# Mutations at the interface of a nanobody and Sesamum ribonuclease H

Target, ribonuclease H protein from Sesamum: MKVKWNKPDRGRIKINTDGASKGNPGPSGAGGIARDEKGVAIFAFYEFIGEATNMYAEIFGLFKALQVCQNENIDLIWIKVDAVNLIRLIKEPSKGHRSLQHMLSHINLFLKIVEFKITHIYREGNKTADHLANFACSTKSSKVYREDELHGHITGILKCDSLGIPYIRTK

Starting nanobody binder, numbered sequentially along its chain: EVQLVESGGGLVQPGGSLRLSCAASGGTSGNAITGWFRQAPGKEREFVAAILWRNGRTAYADSVKGRFTISADNSKNTAYLQMNSLKPEDTAVYYCAKLQNLAHEDWGQGTLVTVSS

The two are predicted to dock like this:
Amino acid sequence: MKVKWNKPDRGRIKINTDGASKGNPGPSGAGGIARDEKGVAIFAFYEFIGEATNMYAEIFGLFKALQVCQNENIDLIWIKVDAVNLIRLIKEPSKGHRSLQHMLSHINLFLKIVEFKITHIYREGNKTADHLANFACSTKSSKVYREDELHGHITGILKCDSLGIPYIRTK
Amino acid sequence: EVQLVESGGGLVQPGGSLRLSCAASGGTSGNAITGWFRQAPGKEREFVAAILWRNGRTAYADSVKGRFTISADNSKNTAYLQMNSLKPEDTAVYYCAKLQNLAHEDWGQGTLVTVSS
């Protein structure tokens, strides 16, 4: 099935996240981007995790995105990920490995209290998050970009992401 | 650092009520979440209720919906858990927790609630 990237509902912030690992376990990174209803980026991030499994990296990506949401007072959200097992673990956290439980418990507490949707997308619709995760992994670096920092570096990273994702606009 | 102090626990008959308080030292950020959790002897800690300070949104465990009410008073930096229609299975040590930045959590020392005839 082909899935296009869709803009968030009015007032709802659409959040795409991904994790990358070079081996399972191996050097890992996470990335994410949040956009408003007009497709304008609100924040983006990449983070080098060190040695981790692919599932750990996927969960970490979501965890980091929601941490930024809490800090930025974002409580109306639509989470889009390309890992079906992550969605299952969010809905049934007791089925996750014990090493993941700290992040899962904090994610689930936040999601109980905010208004959220969570859906699967194919990797083709998640390329920005995938690119950011791999960038973190390859460069062993971490950064969070907010509204006033979103241009330049992020635009350069996203130029390789040429597959129909809306432009990140400068404010 | 924030210190959290719970109070209001005690012994109560089934069907009775108690109100727990969780007072925070220092300010509470508008984006903070305060939650109540409980742990019965020999069991894992479980979620009870939570409130988002910024807008007062709440969440409850299914086992307490309709019986427990969480609230917050910004002027006193205090969250409350009103517990009505108490049952023996509500017997536990109740902990409040404050979650900031999703990863940073502070916990109180707990207050014992015993519901028995």

All structures here are computed models, and their binding effects are predicted rather than measured.

## CDR3 and CDR1 around target Q70

What happens to predicted binding with N101H, in the binder's CDR3, is that it stays about the same. Histidine keeps the asparagine's hydrogen bonds to target Q67, Q70 and N71, which may make the two interchangeable. The starting design remains the baseline, the best design so far.

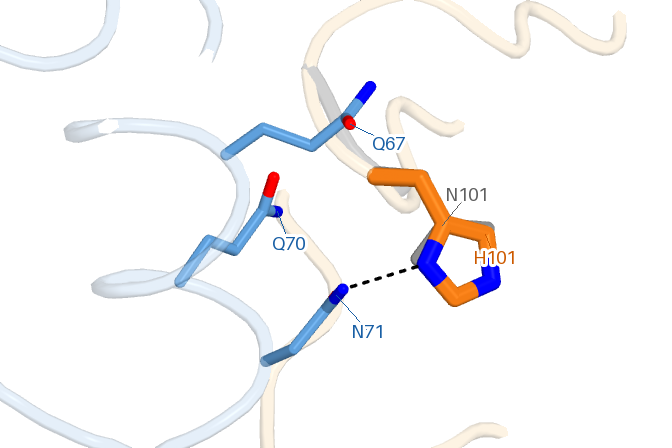
N101H beside target Q67, Q70 and N71, with the old side chain gray, the new one orange and target residues blue. Only one of the repeated predictions is pictured each time, with dashes for its possible hydrogen bonds; a bond that most other predictions lack is treated as absent in the text.

Introduced together into CDR3, L99F and L102S are a neutral change for predicted binding. Phenylalanine, like leucine, rests against target H106 and L109. Serine gives up the leucine's packing against target F63, L66, Q67, H106 and F110, without evident net cost. Neither mutation is kept.

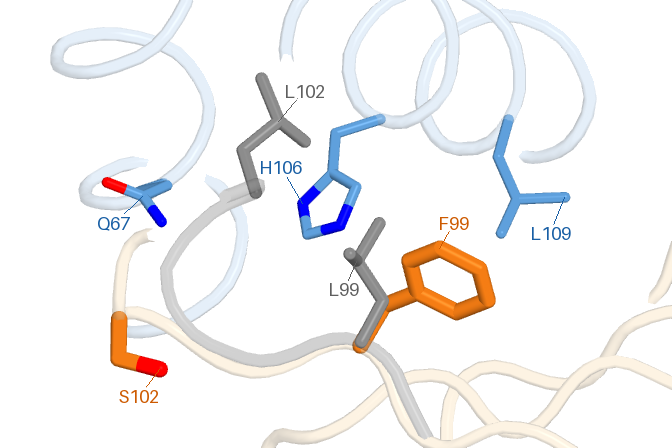
L99F and L102S near target Q67, H106 and L109, with the old binder overlaid on the new pose.

Applied to the baseline, N31G in CDR1 and L99R produce a loss in predicted binding and are dropped. Glycine removes the side chain that meets target Q70, while arginine keeps the leucine's contacts but brings a charge beside hydrophobic target L109. Either could be responsible.

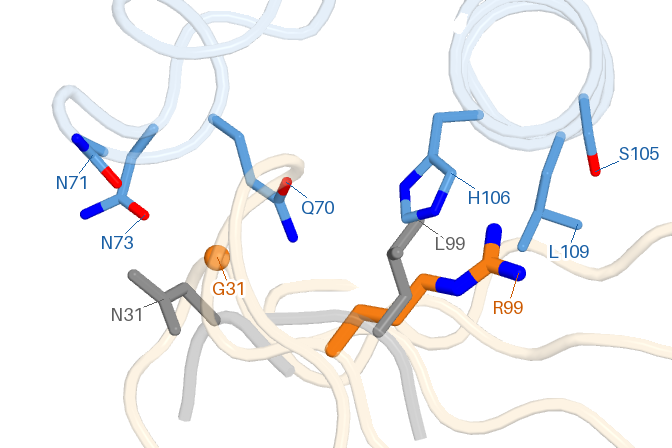
N31G and L99R with target Q70, N71, H106 and L109.

Modeling suggests that, with N31D and N101A, the binder loses much of its affinity. Both asparagines hydrogen-bond to the target helix carrying Q70. The design cannot be placed reliably on the target, so its new contacts are unknown, and the baseline stands.

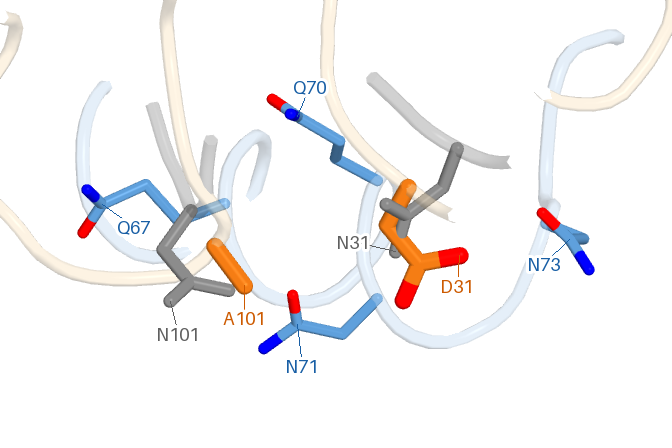
N31D and N101A near target Q67, Q70, N71 and N73.

## CDR2 and CDR1 against target F110 and I113

With L52W in CDR2, the binder is expected to bind more tightly. Leucine reaches only target I113, whereas tryptophan also lies against Q70, N73, D75, F110 and V114. Its broad ring probably fills space between the target's helices and adjoining loops. The salt bridge to target D75 passes from binder R54 to R57. This design becomes the baseline.

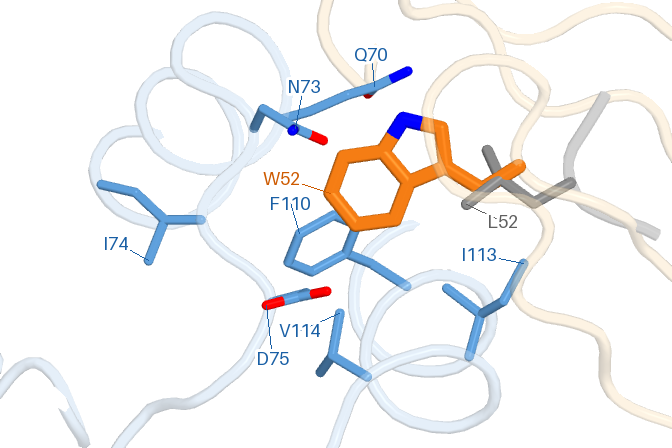
L52W among target Q70, N73, I74, D75, F110, I113 and V114.

With N31S and I33T in CDR1, predicted binding goes down sharply. No dependable pose emerges, and both are discarded. In the baseline, binder N31 hydrogen-bonds to target Q70 and N71, and binder I33 touches target Q70, F110 and I113. A smaller, polar threonine may suit that largely hydrophobic patch poorly, though its effect is not isolated.

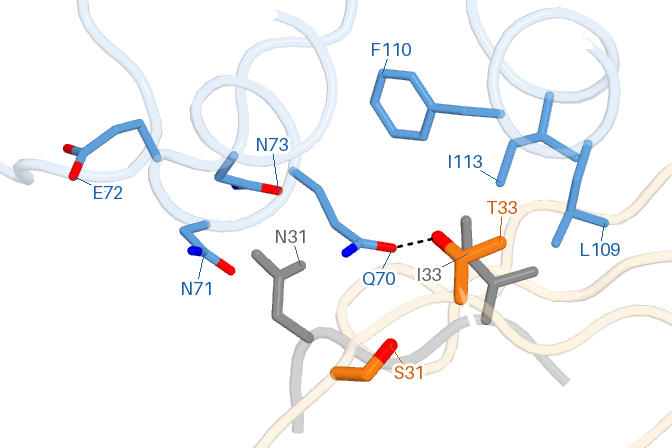
N31S and I33T near target Q70, N71, F110 and I113.

## The loops along target Q67, Q70 and H106

In this binder, N101S and L102S are predicted to be neutral for binding and are not kept. Binder S101 preserves the hydrogen bond to target N71, while S102 loses the leucine's packing and only grazes target Q67. New contacts from binder I33, F37 and L99 to target L109 may compensate.

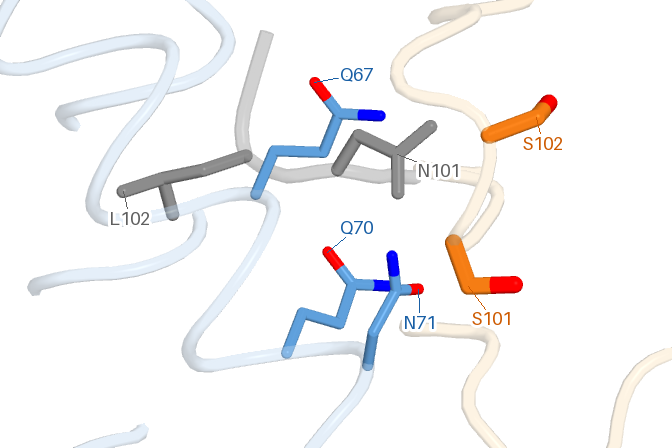
N101S and L102S near target Q67, Q70 and N71, with the old binder overlaid on the new pose.

Introduced into the baseline, L102I produces no net change in predicted binding. Although as hydrophobic as leucine, isoleucine loses nearly all its contacts, suggesting that this packing is dispensable or offset elsewhere. Leucine stays.

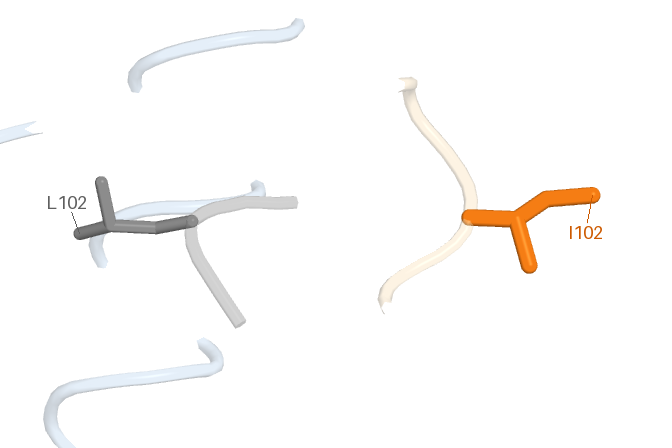
L102I, with the old binder overlaid on the new pose and no target residue near enough to draw.

Modeling suggests that, with N31H and L99Y, the binder gains affinity. Histidine keeps the asparagine's hydrogen bonds and adds packing against target Q70 and N71. Tyrosine spans target H106 and L109, where the baseline's leucine meets only H106. The rings plausibly cover the helices better, even as binder N101 loses contact with target Q67 and N71. Neither can be credited alone, and both enter the baseline.

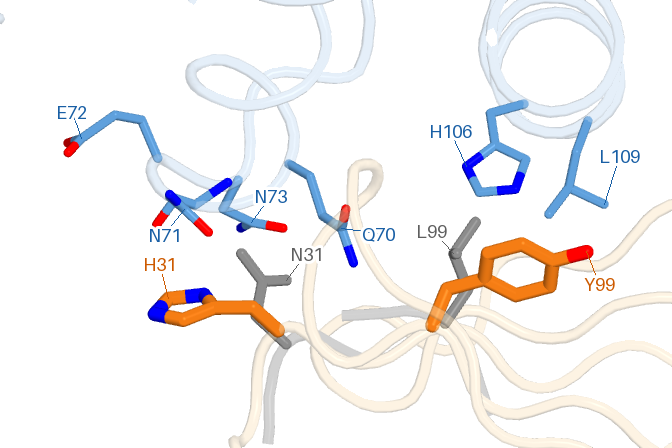
N31H and L99Y with target Q70, N71, H106 and L109.

## CDR2 and CDR3 near target N73 and H106

With R54S and A103G, the binder is expected to bind more tightly. Serine replaces the arginine's packing against target N73 with a hydrogen bond. Glycine trades the alanine's contact with target F63 for a backbone hydrogen bond to H106, and the neighboring binder backbone gains bonds to target Q67 and Q70. CDR3 may settle closer, although either mutation could supply the gain. Both are carried forward.

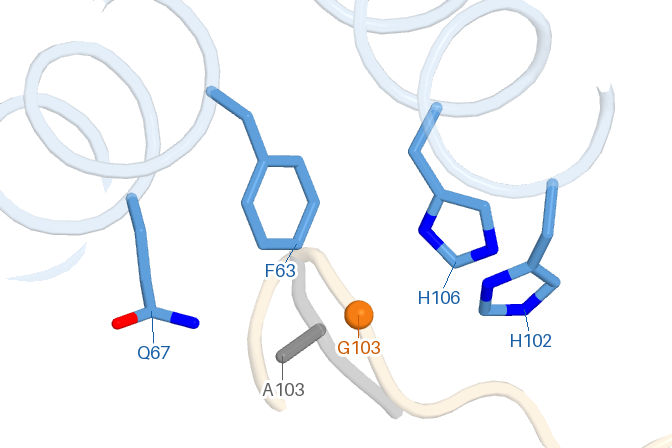
A103G beside target F63, Q67, H102 and H106.

What happens to predicted binding with S54T and Y99H is that it falls steeply. Threonine loses the serine's hydrogen bond to target N73. Histidine keeps the tyrosine's packing partners and adds hydrogen bonds, while binder Q100 loses its bond to target Q70. These mixed changes do not explain so large a drop. The baseline stands.

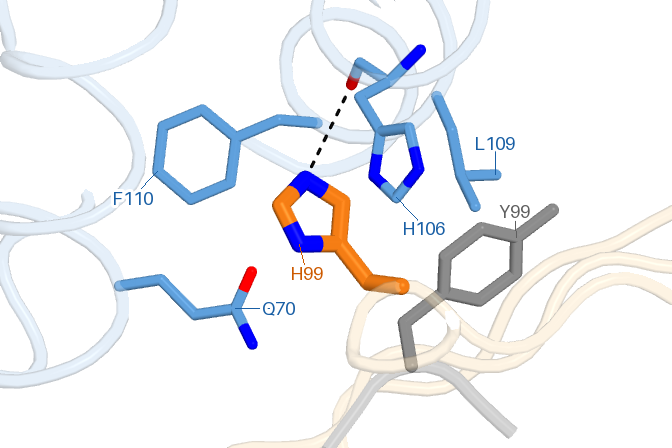
Y99H with target Q70, H106, L109 and F110.

Introduced into this binder, L102V is a setback for predicted binding and is dropped. Valine still touches target Q67 but no longer reaches L66, H106 or F110. Because isoleucine and serine shed those contacts without penalty in earlier designs, lost packing alone does not explain the result.

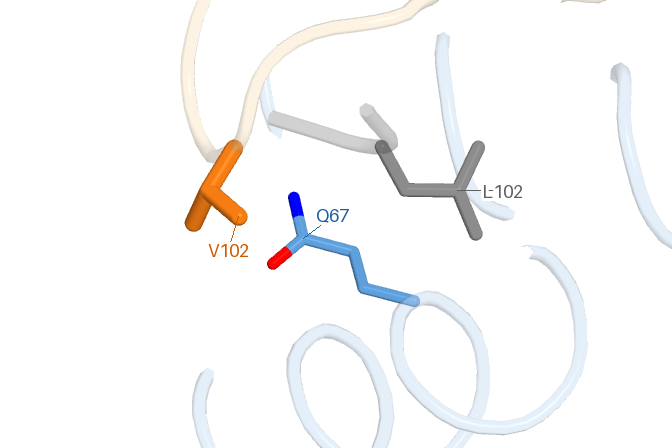
L102V beside target Q67, with the old binder overlaid on the new pose.

Added to the baseline, A59V and G103L produce a large loss in predicted binding. The design has no reliable pose and is set aside. Binder A59, in CDR2, lies against target K112 and I113, and the binder's G103 backbone bonds to target H106, so extra bulk at either site may crowd the interface.

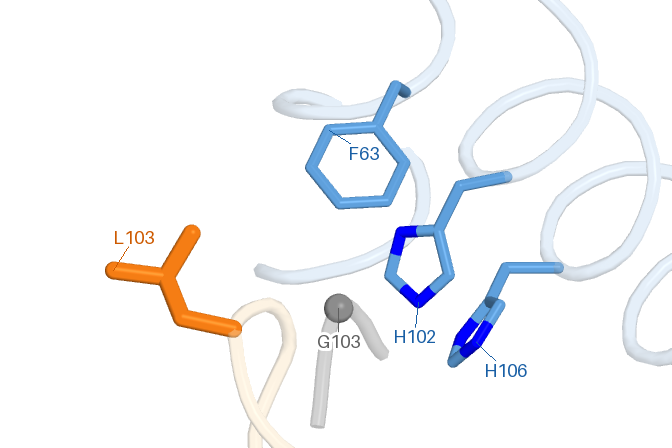
G103L near target F63, H102 and H106, with the variant overlaid on the earlier pose.

Modeling suggests that, with L102S and E105T in CDR3, the binder retains its affinity. Serine again sheds the leucine's packing, and threonine loses the glutamate's hydrogen bonds to target H102 and H106. Gains elsewhere, including a hydrogen bond from binder Y99 to target S105, may offset this. The baseline is unchanged.

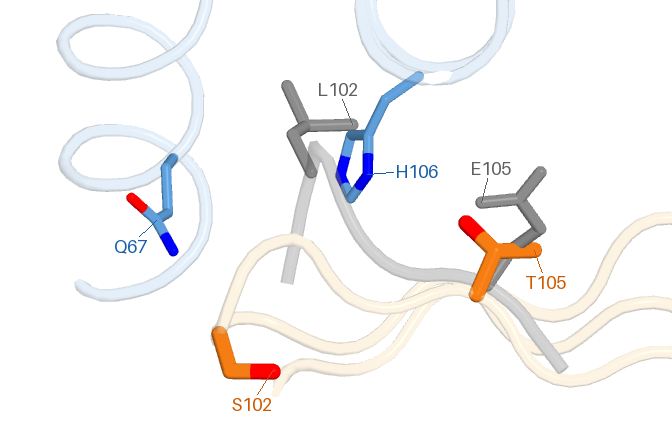
L102S and E105T near target Q67 and H106, with the old binder overlaid on the new pose.

## Target D75 and the stretch from H106 to V114

With R57E in CDR2, the binder is expected to bind far less tightly. Arginine forms a salt bridge with target D75 and a hydrogen bond to the backbone of target I113. Glutamate would probably repel D75, though the modeled complex is too uncertain to show this. Arginine stays.

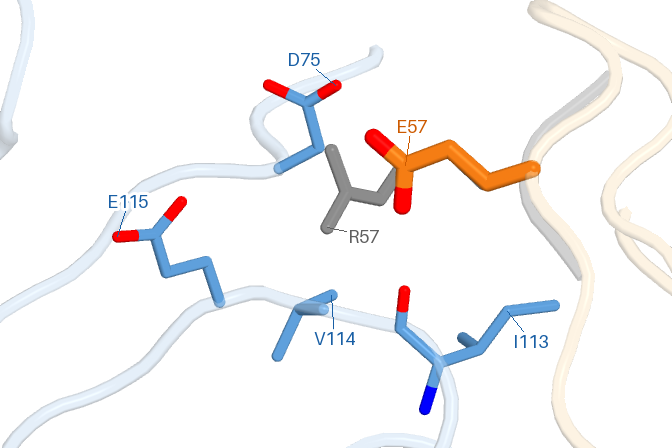
R57E near target D75, I113, V114 and E115, with the variant overlaid on the earlier pose.

With Y99G, predicted binding goes down sharply. Glycine makes a backbone hydrogen bond to target H106 but loses the tyrosine's packing against H106 and L109 and its backbone bond to Q70. Removing the ring likely uncovers this helix surface and may loosen CDR3. Tyrosine is retained.

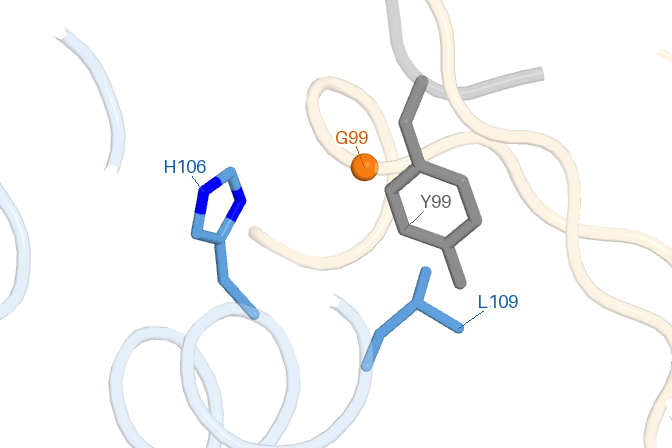
Y99G beside target H106 and L109.

Introduced into CDR2, T58V is a neutral change for predicted binding and is not adopted. Both side chains only brush target I113, so the threonine hydroxyl appears to add little.

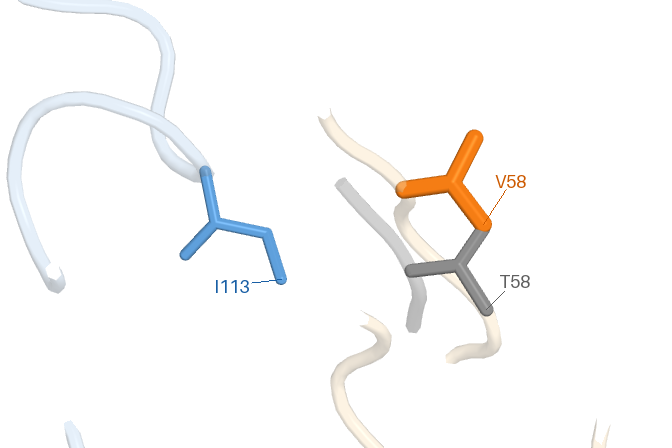
T58V beside target I113.

## The whole interface

The best design carries N31H, L52W, R54S, L99Y and A103G. Its interface is modeled with confidence, and it is predicted to bind far better than the starting nanobody.

Final sequence: EVQLVESGGGLVQPGGSLRLSCAASGGTSGHAITGWFRQAPGKEREFVAAIWWSNGRTAYADSVKGRFTISADNSKNTAYLQMNSLKPEDTAVYYCAKYQNLGHEDWGQGTLVTVSS

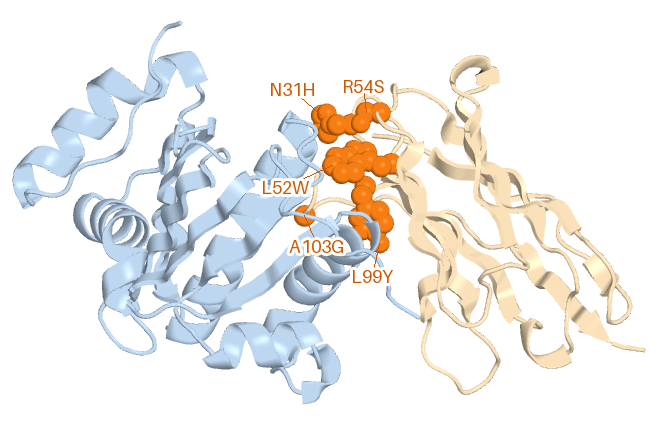
The final complex, with the target pale blue, the binder pale orange and side chains that differ from the start as orange spheres.

The predictions favor a large aromatic residue at binder position 52, reaching from target Q70 to F110 and I113, and a positively charged arginine at binder position 57, facing target D75. They also favor a bulky side chain, such as tyrosine, at binder position 99 across target H106 and L109. Support for binder H31, S54 and G103, and for keeping I33 hydrophobic and A59 small, comes only from paired mutations. Binder positions 58, 101 and 105 tolerate some change, as does 102, although valine there is unfavorable.

The predictions most clearly disfavor a negative charge at binder position 57 and glycine at 99. Less certainly, they argue against small or acidic replacements at 31, arginine or histidine at 99, threonine at 33 or 54, and added bulk at 59 or 103.